Biochemist: The target is the Rickettsia UPF0246 protein RC0754: MLAIISSAKTLNFEKLAPKTELTIPMFLTLTNKLLSTLQSYSENQLSKIMNISAKLALINKERFKDFDNQESKAAIFTYAGDVFNNIHIEKLTNHALNFLQSHLLIISGLYGVLKPLDTIKPYRLEMATKLNEINLTNFWQDEVTNYINKILAKQENKYLLNLASQEYSSVINPNKLKYQLVNVHFKENRNGKLSRIGINAKKARGAMVKVIANNLIDSPELLKNFSYLGYAFSTKHSSDNELVFIKS

The starting nanobody is: QVQLVESGGGPVEAGGSLRLSCAASGRTFSTYNLAWFRQAPGKEREFLSVLTWSGKTLSIADSVKGRFTMSRDPAKITVYLQMNGLKPEDTAVYYCAALRLVPDGGNYSPSNAADWGQGTQVTVSS

Here is the predicted structure of the unmutated complex.
Amino acid sequence: MLAIISSAKTLNFEKLAPKTELTIPMFLTLTNKLLSTLQSYSENQLSKIMNISAKLALINKERFKDFDNQESKAAIFTYAGDVFNNIHIEKLTNHALNFLQSHLLIISGLYGVLKPLDTIKPYRLEMATKLNEINLTNFWQDEVTNYINKILAKQENKYLLNLASQEYSSVINPNKLKYQLVNVHFKENRNGKLSRIGINAKKARGAMVKVIANNLIDSPELLKNFSYLGYAFSTKHSSDNELVFIKS
Amino acid sequence: QVQLVESGGGPVEAGGSLRLSCAASGRTFSTYNLAWFRQAPGKEREFLSVLTWSGKTLSIADSVKGRFTMSRDPAKITVYLQMNGLKPEDTAVYYCAALRLVPDGGNYSPSNAADWGQGTQVTVSS
Repeated sequence: MLAIISSAKTLNFEKLAPKTELTIPMFLTLTNKLLSTLQSYSENQLSKIMNISAKLALINKERFKDFDNQESKAAIFTYAGDVFNNIHIEKLTNHALNFLQSHLLIISGLYGVLKPLDTIKPYRLEMATKLNEINLTNFWQDEVTNYINKILAKQENKYLLNLASQEYSSVINPNKLKYQLVNVHFKENRNGKLSRIGINAKKARGAMVKVIANNLIDSPELLKNFSYLGYAFSTKHSSDNELVFIKS
Repeated sequence: QVQLVESGGGPVEAGGSLRLSCAASGRTFSTYNLAWFRQAPGKEREFLSVLTWSGKTLSIADSVKGRFTMSRDPAKITVYLQMNGLKPEDTAVYYCAALRLVPDGGNYSPSNAADWGQGTQVTVSS
């Protein structure tokens, strides 16, 4: 089973990484094509395209200008926000971390896909961002889907577990994916209505990655016993390819 | 509930080998990790090893590392504990357990067990 999560907007380079073998992103040639376009933008153009402050636009213009000279760090130790903070990566054993390296991918607008220990440099690029006429979803779709198929072909349990947002999971081409896609949903029952509370759903996605790592979970069936942050599996609302967890 | 039945215990001479079996059954046994514990006379239950449902070793205690090996037969829904180089201090009742999913790695406690087998006695003579 291979899980996917979204990258985060926020990066934290102050987290301590354990001493371990680091890896290189798979699609740096394609990353460099996107960097050439990003480097062509003015600060004002970056602010508009990314819908960010002038301060963030200047920071990112300098990041892209000096990209090759920037310090790099393992992706899973660098991304911040509710998903990544709830993985608690600093508390994983080396065994659990090595399991994630072969069973987790991070979807990125700039890198396409990242293994947890792939080294990344400072950037900001959301998958929904338009770069001139480039649709990033279309740009990444074939390469990412083919890469996922190759990984899953070698695994005993050939499932793609979707813990990513719709924005990032949209890079998976359903017509070219060779194996079963299993979507995970975290919902809250509010007066008999089921709704997704975005912050809580992100925390639950992070907690599920932690549980996968600490238990070497390689099948969606094993996740039906997930019960954290008030979320529990709902047989009523679930199917073989749609796992629904409900918080009352 | 997971139903667990151990077998293969008995007397053995020091330096000898035994293979313990644990047959697992029940509707939800596929949602548990399977583990071996042992209890020597007058001691607490000691964690030995845990195997994922798919048959991968999740953890093994340092006291038995290199001597004991867990394996699984998926067709028979059976886990095994192969015990080699047995010592008199390995004398204990050996228990099979179904463990709940752990949020933190390396914490394999008797309190994490949803279900236990009845145990099988292993006696190692000098």

How does it sit?

Structural biologist: It has no reliably predicted pose. All structures and binding changes here are computed, not measured. Numbering is sequential along each chain, not an antibody scheme.

Biochemist: What does T31R do in the binder's CDR1?

Structural biologist: Without a pose, T31 has no assignable contacts. Predicted binding is greatly improved, making this the reference. R31 forms a salt bridge with target E221, packs against it and K224, and hydrogen-bonds through its backbone to N225. The charge pairing probably outweighs repulsion from K224.

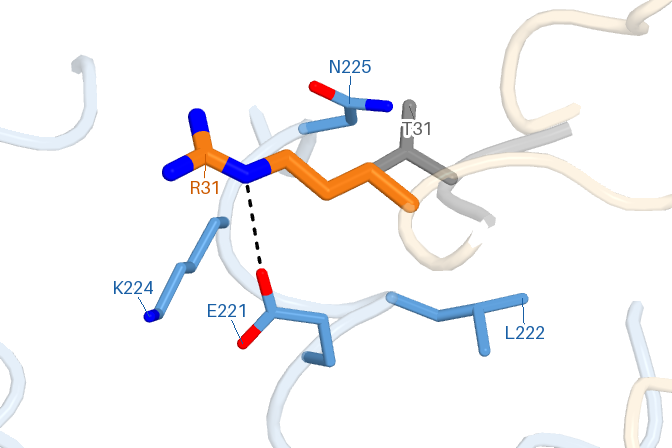
T31R near target E221, K224 and N225, with the old side chain gray, the new orange and target residues blue. In every panel, a dashed line is a polar contact in that particular model; only those that persist from model to model count as bonds in the text.

Biochemist: And S30H, L58Y and D104A together?

Structural biologist: S30 grazes target E221 and L222, L58 in CDR2 rests on N215 and L216, and D104 in CDR3 pairs with K210. The variant ranks far lower, with no dependable pose. Losing the salt bridge may contribute, but the mutations are confounded.

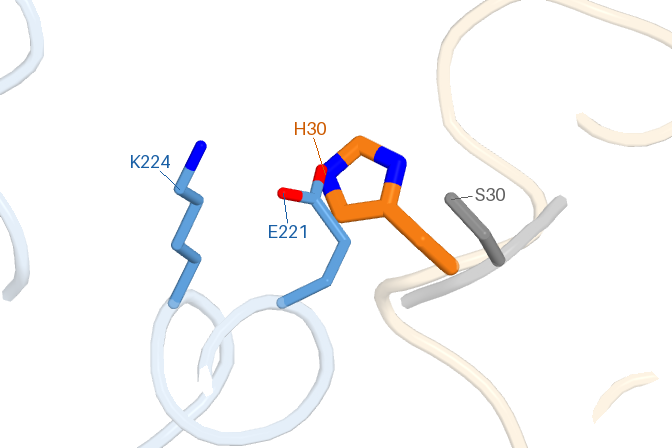
S30H overlaid on the reference pose, near target E221 and K224.

Biochemist: What about T52S in CDR2?

Structural biologist: T52 packs against target L216. Predicted binding is reduced. Serine only brushes L216 and D218, so the missing methyl group probably costs packing.

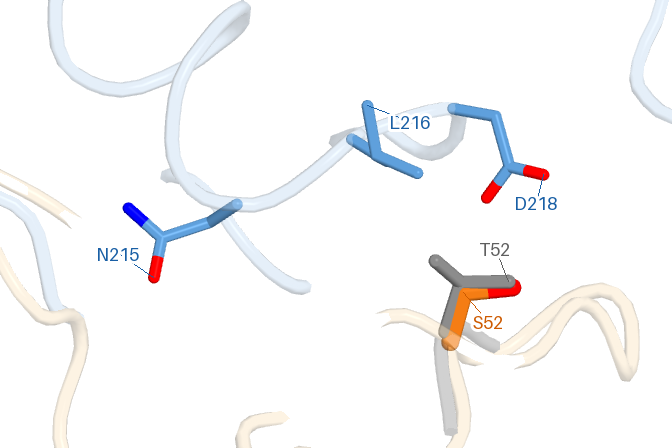
T52S beside target N215, L216 and D218.

Biochemist: S30H alone?

Structural biologist: S30 lies at the fringe, by target E221 and L222. This ranks lower. Histidine packs on E221 and binder S54 gains a backbone hydrogen bond to D218, but binder Y32 loses target N225. The larger ring may disturb CDR1's seating.

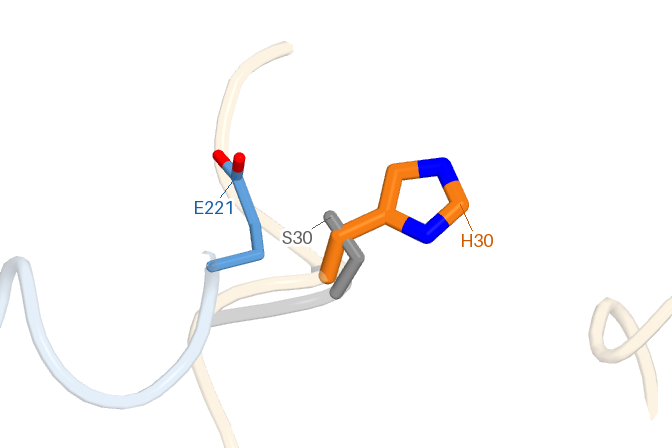
S30H beside target E221.

Biochemist: How does W53P fare?

Structural biologist: W53 lies against target S219 and L222. Predicted binding is essentially unchanged, and the reference stays. Proline keeps L222, while binder N33 gains a hydrogen bond to N215 and T52 loses L216. The large ring seems dispensable.

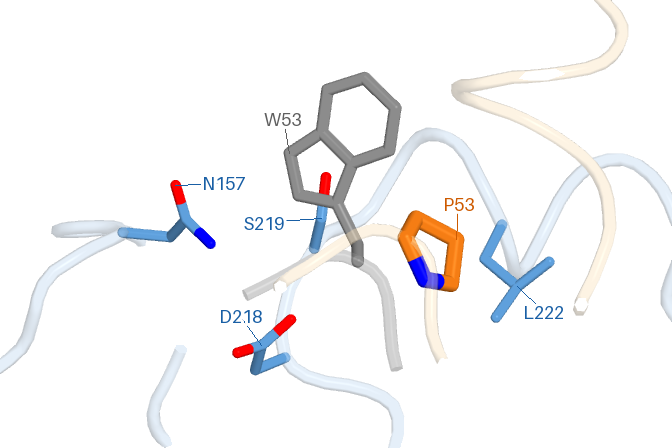
W53P among target D218, S219 and L222.

Biochemist: Take S30T, R31A and N33Q.

Structural biologist: S30 skims target E221, R31 pairs with it, and N33 lightly touches N215 and L222. The combination ranks lower. T30 hydrogen-bonds to E221, Q33 remains marginal, and A31 keeps only the backbone bond to N225. I suspect the lost salt bridge, though this trial cannot isolate it.

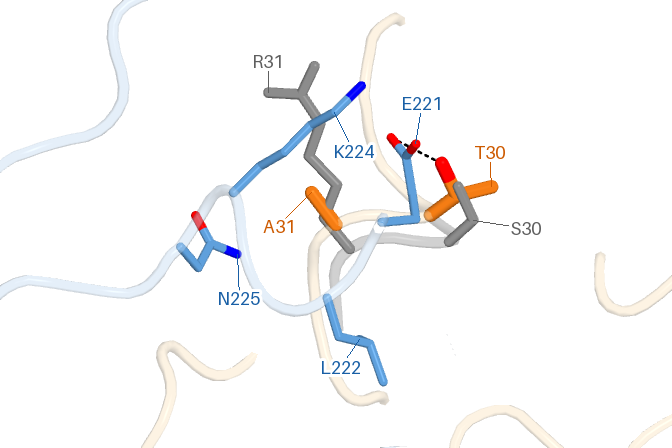
R31A and S30T near target E221, K224 and N225.

Biochemist: What happens with L101Y in CDR3?

Structural biologist: L101 nestles among target V211, N215, I217, L222, N225 and F226. Predicted binding is sharply reduced, and no pose is trustworthy. This largely hydrophobic pocket probably cannot accommodate tyrosine's longer, rigid ring and hydroxyl.

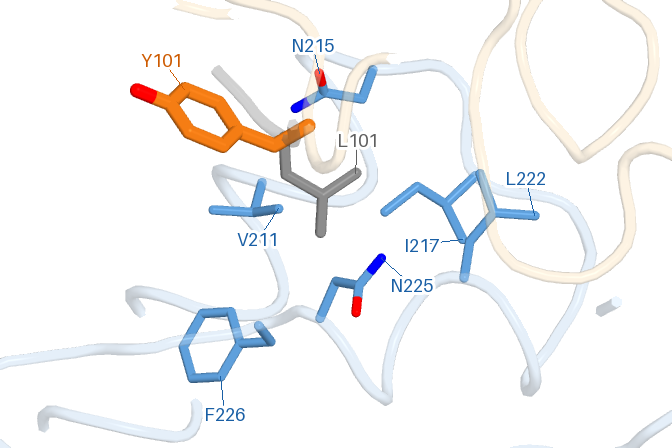
L101Y overlaid on the reference pose, among target V211, I217, L222 and F226.

Biochemist: And N33W, S54D and L58Y?

Structural biologist: N33 grazes target N215 and L222, S54 hydrogen-bonds to D218, and L58 contacts N215 and L216. The variant ranks far lower and has no settled pose. Two added aromatics could crowd the interface, or the new aspartate could repel D218.

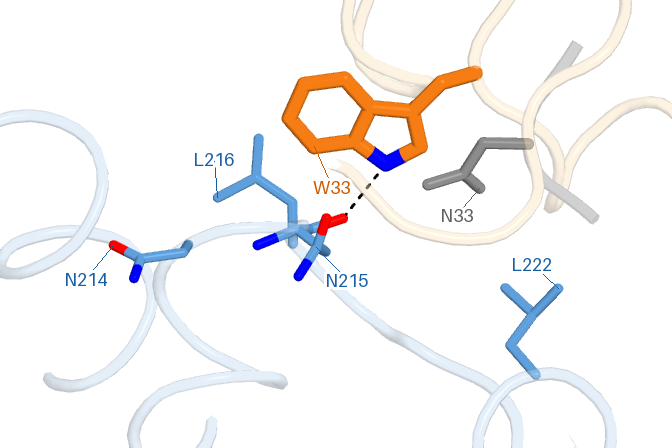
N33W near target N214, N215, L216 and L222.

Biochemist: What about L58V, P103F and D104E?

Structural biologist: L58 packs on target N215 and L216, P103's backbone bonds to N214, and D104 pairs with K210. Predicted binding is improved, and all three enter the reference. Those contacts persist, and F103 adds packing against target K210, V211, F226 and Y228. Binder N33 also gains a hydrogen bond to N215's backbone, and T57's backbone gains one to H95. Covering an aromatic patch is a plausible benefit, but the credit belongs to the set.

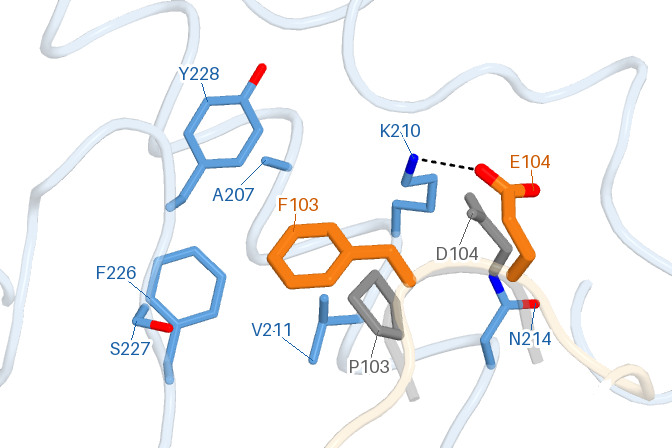
P103F and D104E near target K210, V211, F226 and Y228.

Biochemist: How about R31N, L101D and F103T?

Structural biologist: R31 pairs with target E221, while L101 and F103 both cover V211 and F226. This ranks much lower, without a credible pose. It removes a salt bridge and makes two hydrophobic residues polar. Burying aspartate would probably be especially costly.

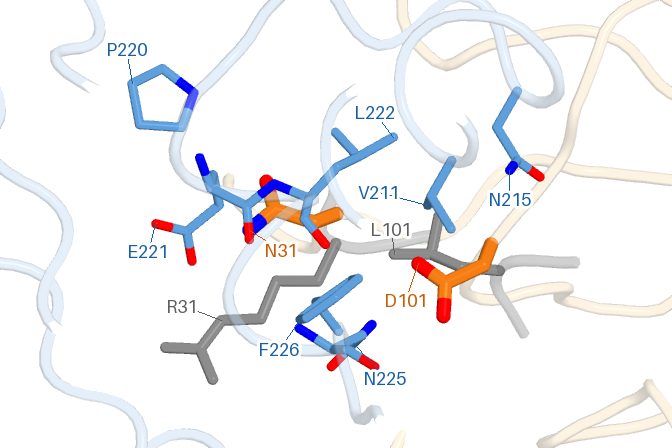
R31N and L101D overlaid on the reference pose, near target V211, E221 and F226.

Biochemist: And returning to threonine with R31T?

Structural biologist: R31 packs on target E221, K224 and N225, alongside its salt bridge. Predicted binding is greatly reduced. Threonine still touches E221 and hydrogen-bonds to N225, but apparently cannot replace arginine's charge and reach.

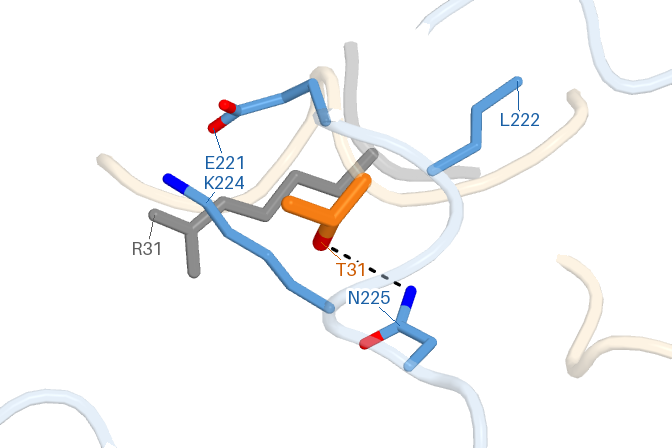
R31T beside target E221, K224 and N225.

Biochemist: What does V102A do?

Structural biologist: V102 hydrogen-bonds through its backbone to target N215. The variant ranks far lower, and its pose becomes uncertain. Alanine could make the same bond, so the contacts don't explain this. Valine's branching may help shape CDR3.

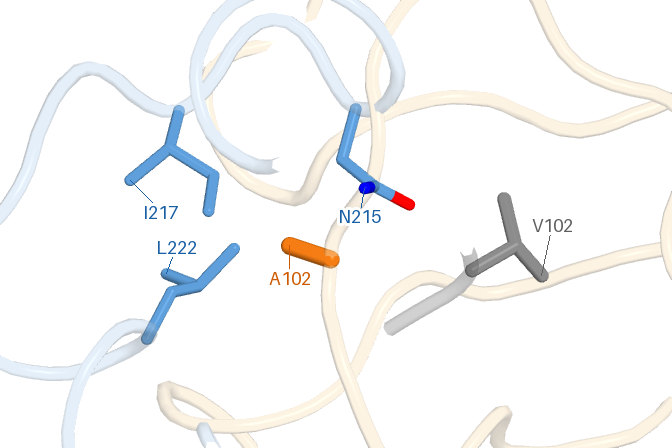
V102A overlaid on the reference pose, near target N215, I217 and L222.

Biochemist: What about T52S on the present reference?

Structural biologist: T52 still rests on target L216. This time predicted binding is improved, and the mutation is kept. Serine holds L216 and adds a hydrogen bond to D218. The intervening mutations at binder positions 58, 103 and 104 may have reseated the loop, so an earlier verdict need not carry over.

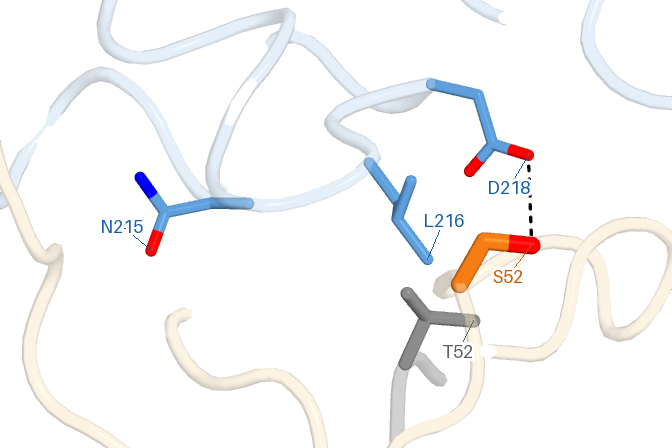
T52S beside target N215, L216 and D218.

Biochemist: And S54H?

Structural biologist: S54 touches target E156 and bonds to D218 through both backbone and side chain. It ranks far lower with histidine. The pose shifts and H54 finds no lasting contact, suggesting that a ring cannot replace the small hydroxyl here.

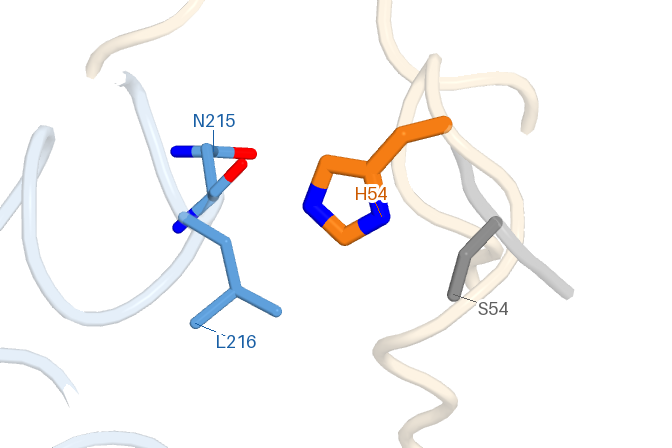
S54H with the old binder overlaid on the new pose, near target N215 and L216.

Biochemist: How do S52Y, S59Q and L101V fare?

Structural biologist: S52 contacts target L216 and D218, S59 brushes H95 and L216, and L101 fills its pocket. Predicted binding is strongly reduced. The binder shifts: Y52 lies on target N214 and N215, Q59 has no stable partner, and V101 only skims N215, L222 and N225. Binder N33 and W53 gain contacts, but R31 loses K224 and its backbone bond to N225. Crowding at 52 and underfilling at 101 could both contribute.

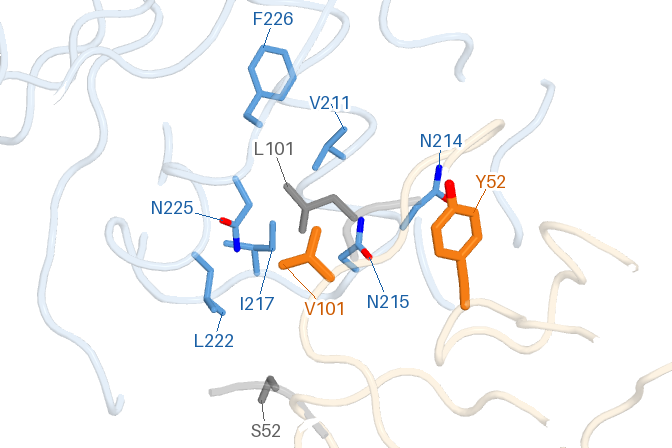
L101V and S52Y near target V211, N214, N215 and L222.

Biochemist: What about W53Y?

Structural biologist: W53 packs on target S219 and L222, and its backbone bonds to D218. The ranking is about level, so tryptophan stays. Tyrosine reproduces all three contacts, consistent with a tolerant position.

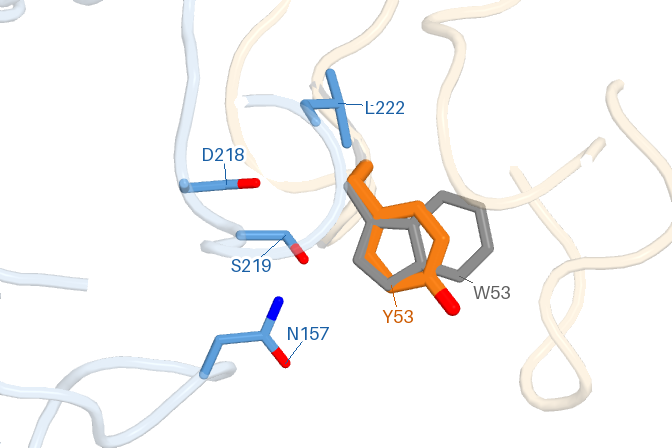
W53Y among target D218, S219 and L222.

Biochemist: And V58R?

Structural biologist: V58's backbone hydrogen-bonds to target H95. Predicted binding is heavily reduced, with no convincing pose. That bond alone doesn't explain it, but a long, charged side chain may fit poorly near target L216, where leucine and valine have both packed.

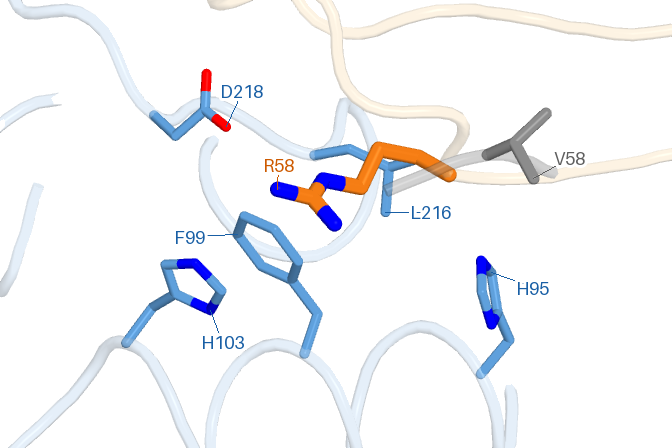
V58R overlaid on the reference pose, near target H95, F99 and L216.

Biochemist: Which design comes out best?

Structural biologist: The one carrying T31R, T52S, L58V, P103F and D104E. It ranks far higher than the start, with a confidently predicted interface.

Its sequence is: QVQLVESGGGPVEAGGSLRLSCAASGRTFSRYNLAWFRQAPGKEREFLSVLSWSGKTVSIADSVKGRFTMSRDPAKITVYLQMNGLKPEDTAVYYCAALRLVFEGGNYSPSNAADWGQGTQVTVSS

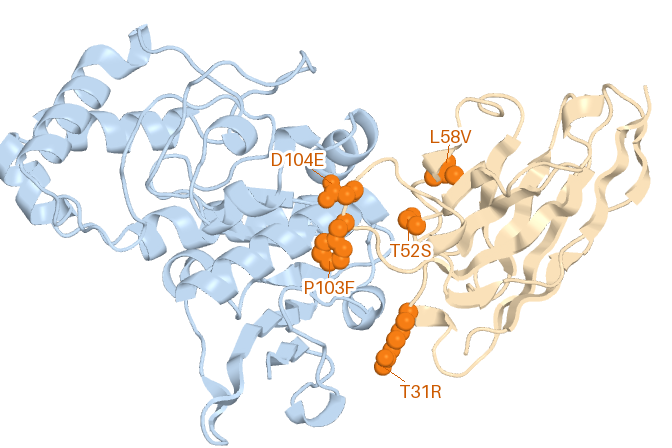
The final complex, with the target pale blue, the binder pale orange and side chains differing from the start as orange spheres.

Biochemist: So what does this target want from a binder?

Structural biologist: The predictions favor a hydrophobic center flanked by charge pairs. At the center is leucine at binder 101, against target V211, I217 and F226, with valine at 102. Arginine at 31 pairs with target E221. Phenylalanine at 103, covering target F226 and Y228, and glutamate at 104, facing K210, are favored as a set with valine at 58. Serines at 52 and 54 suit target D218, though the gain at 52 depends on the other mutations. Position 53 is forgiving.

The predictions argue against histidine at 30 or 54, threonine at 31, arginine at 58, tyrosine at 101 and alanine at 102.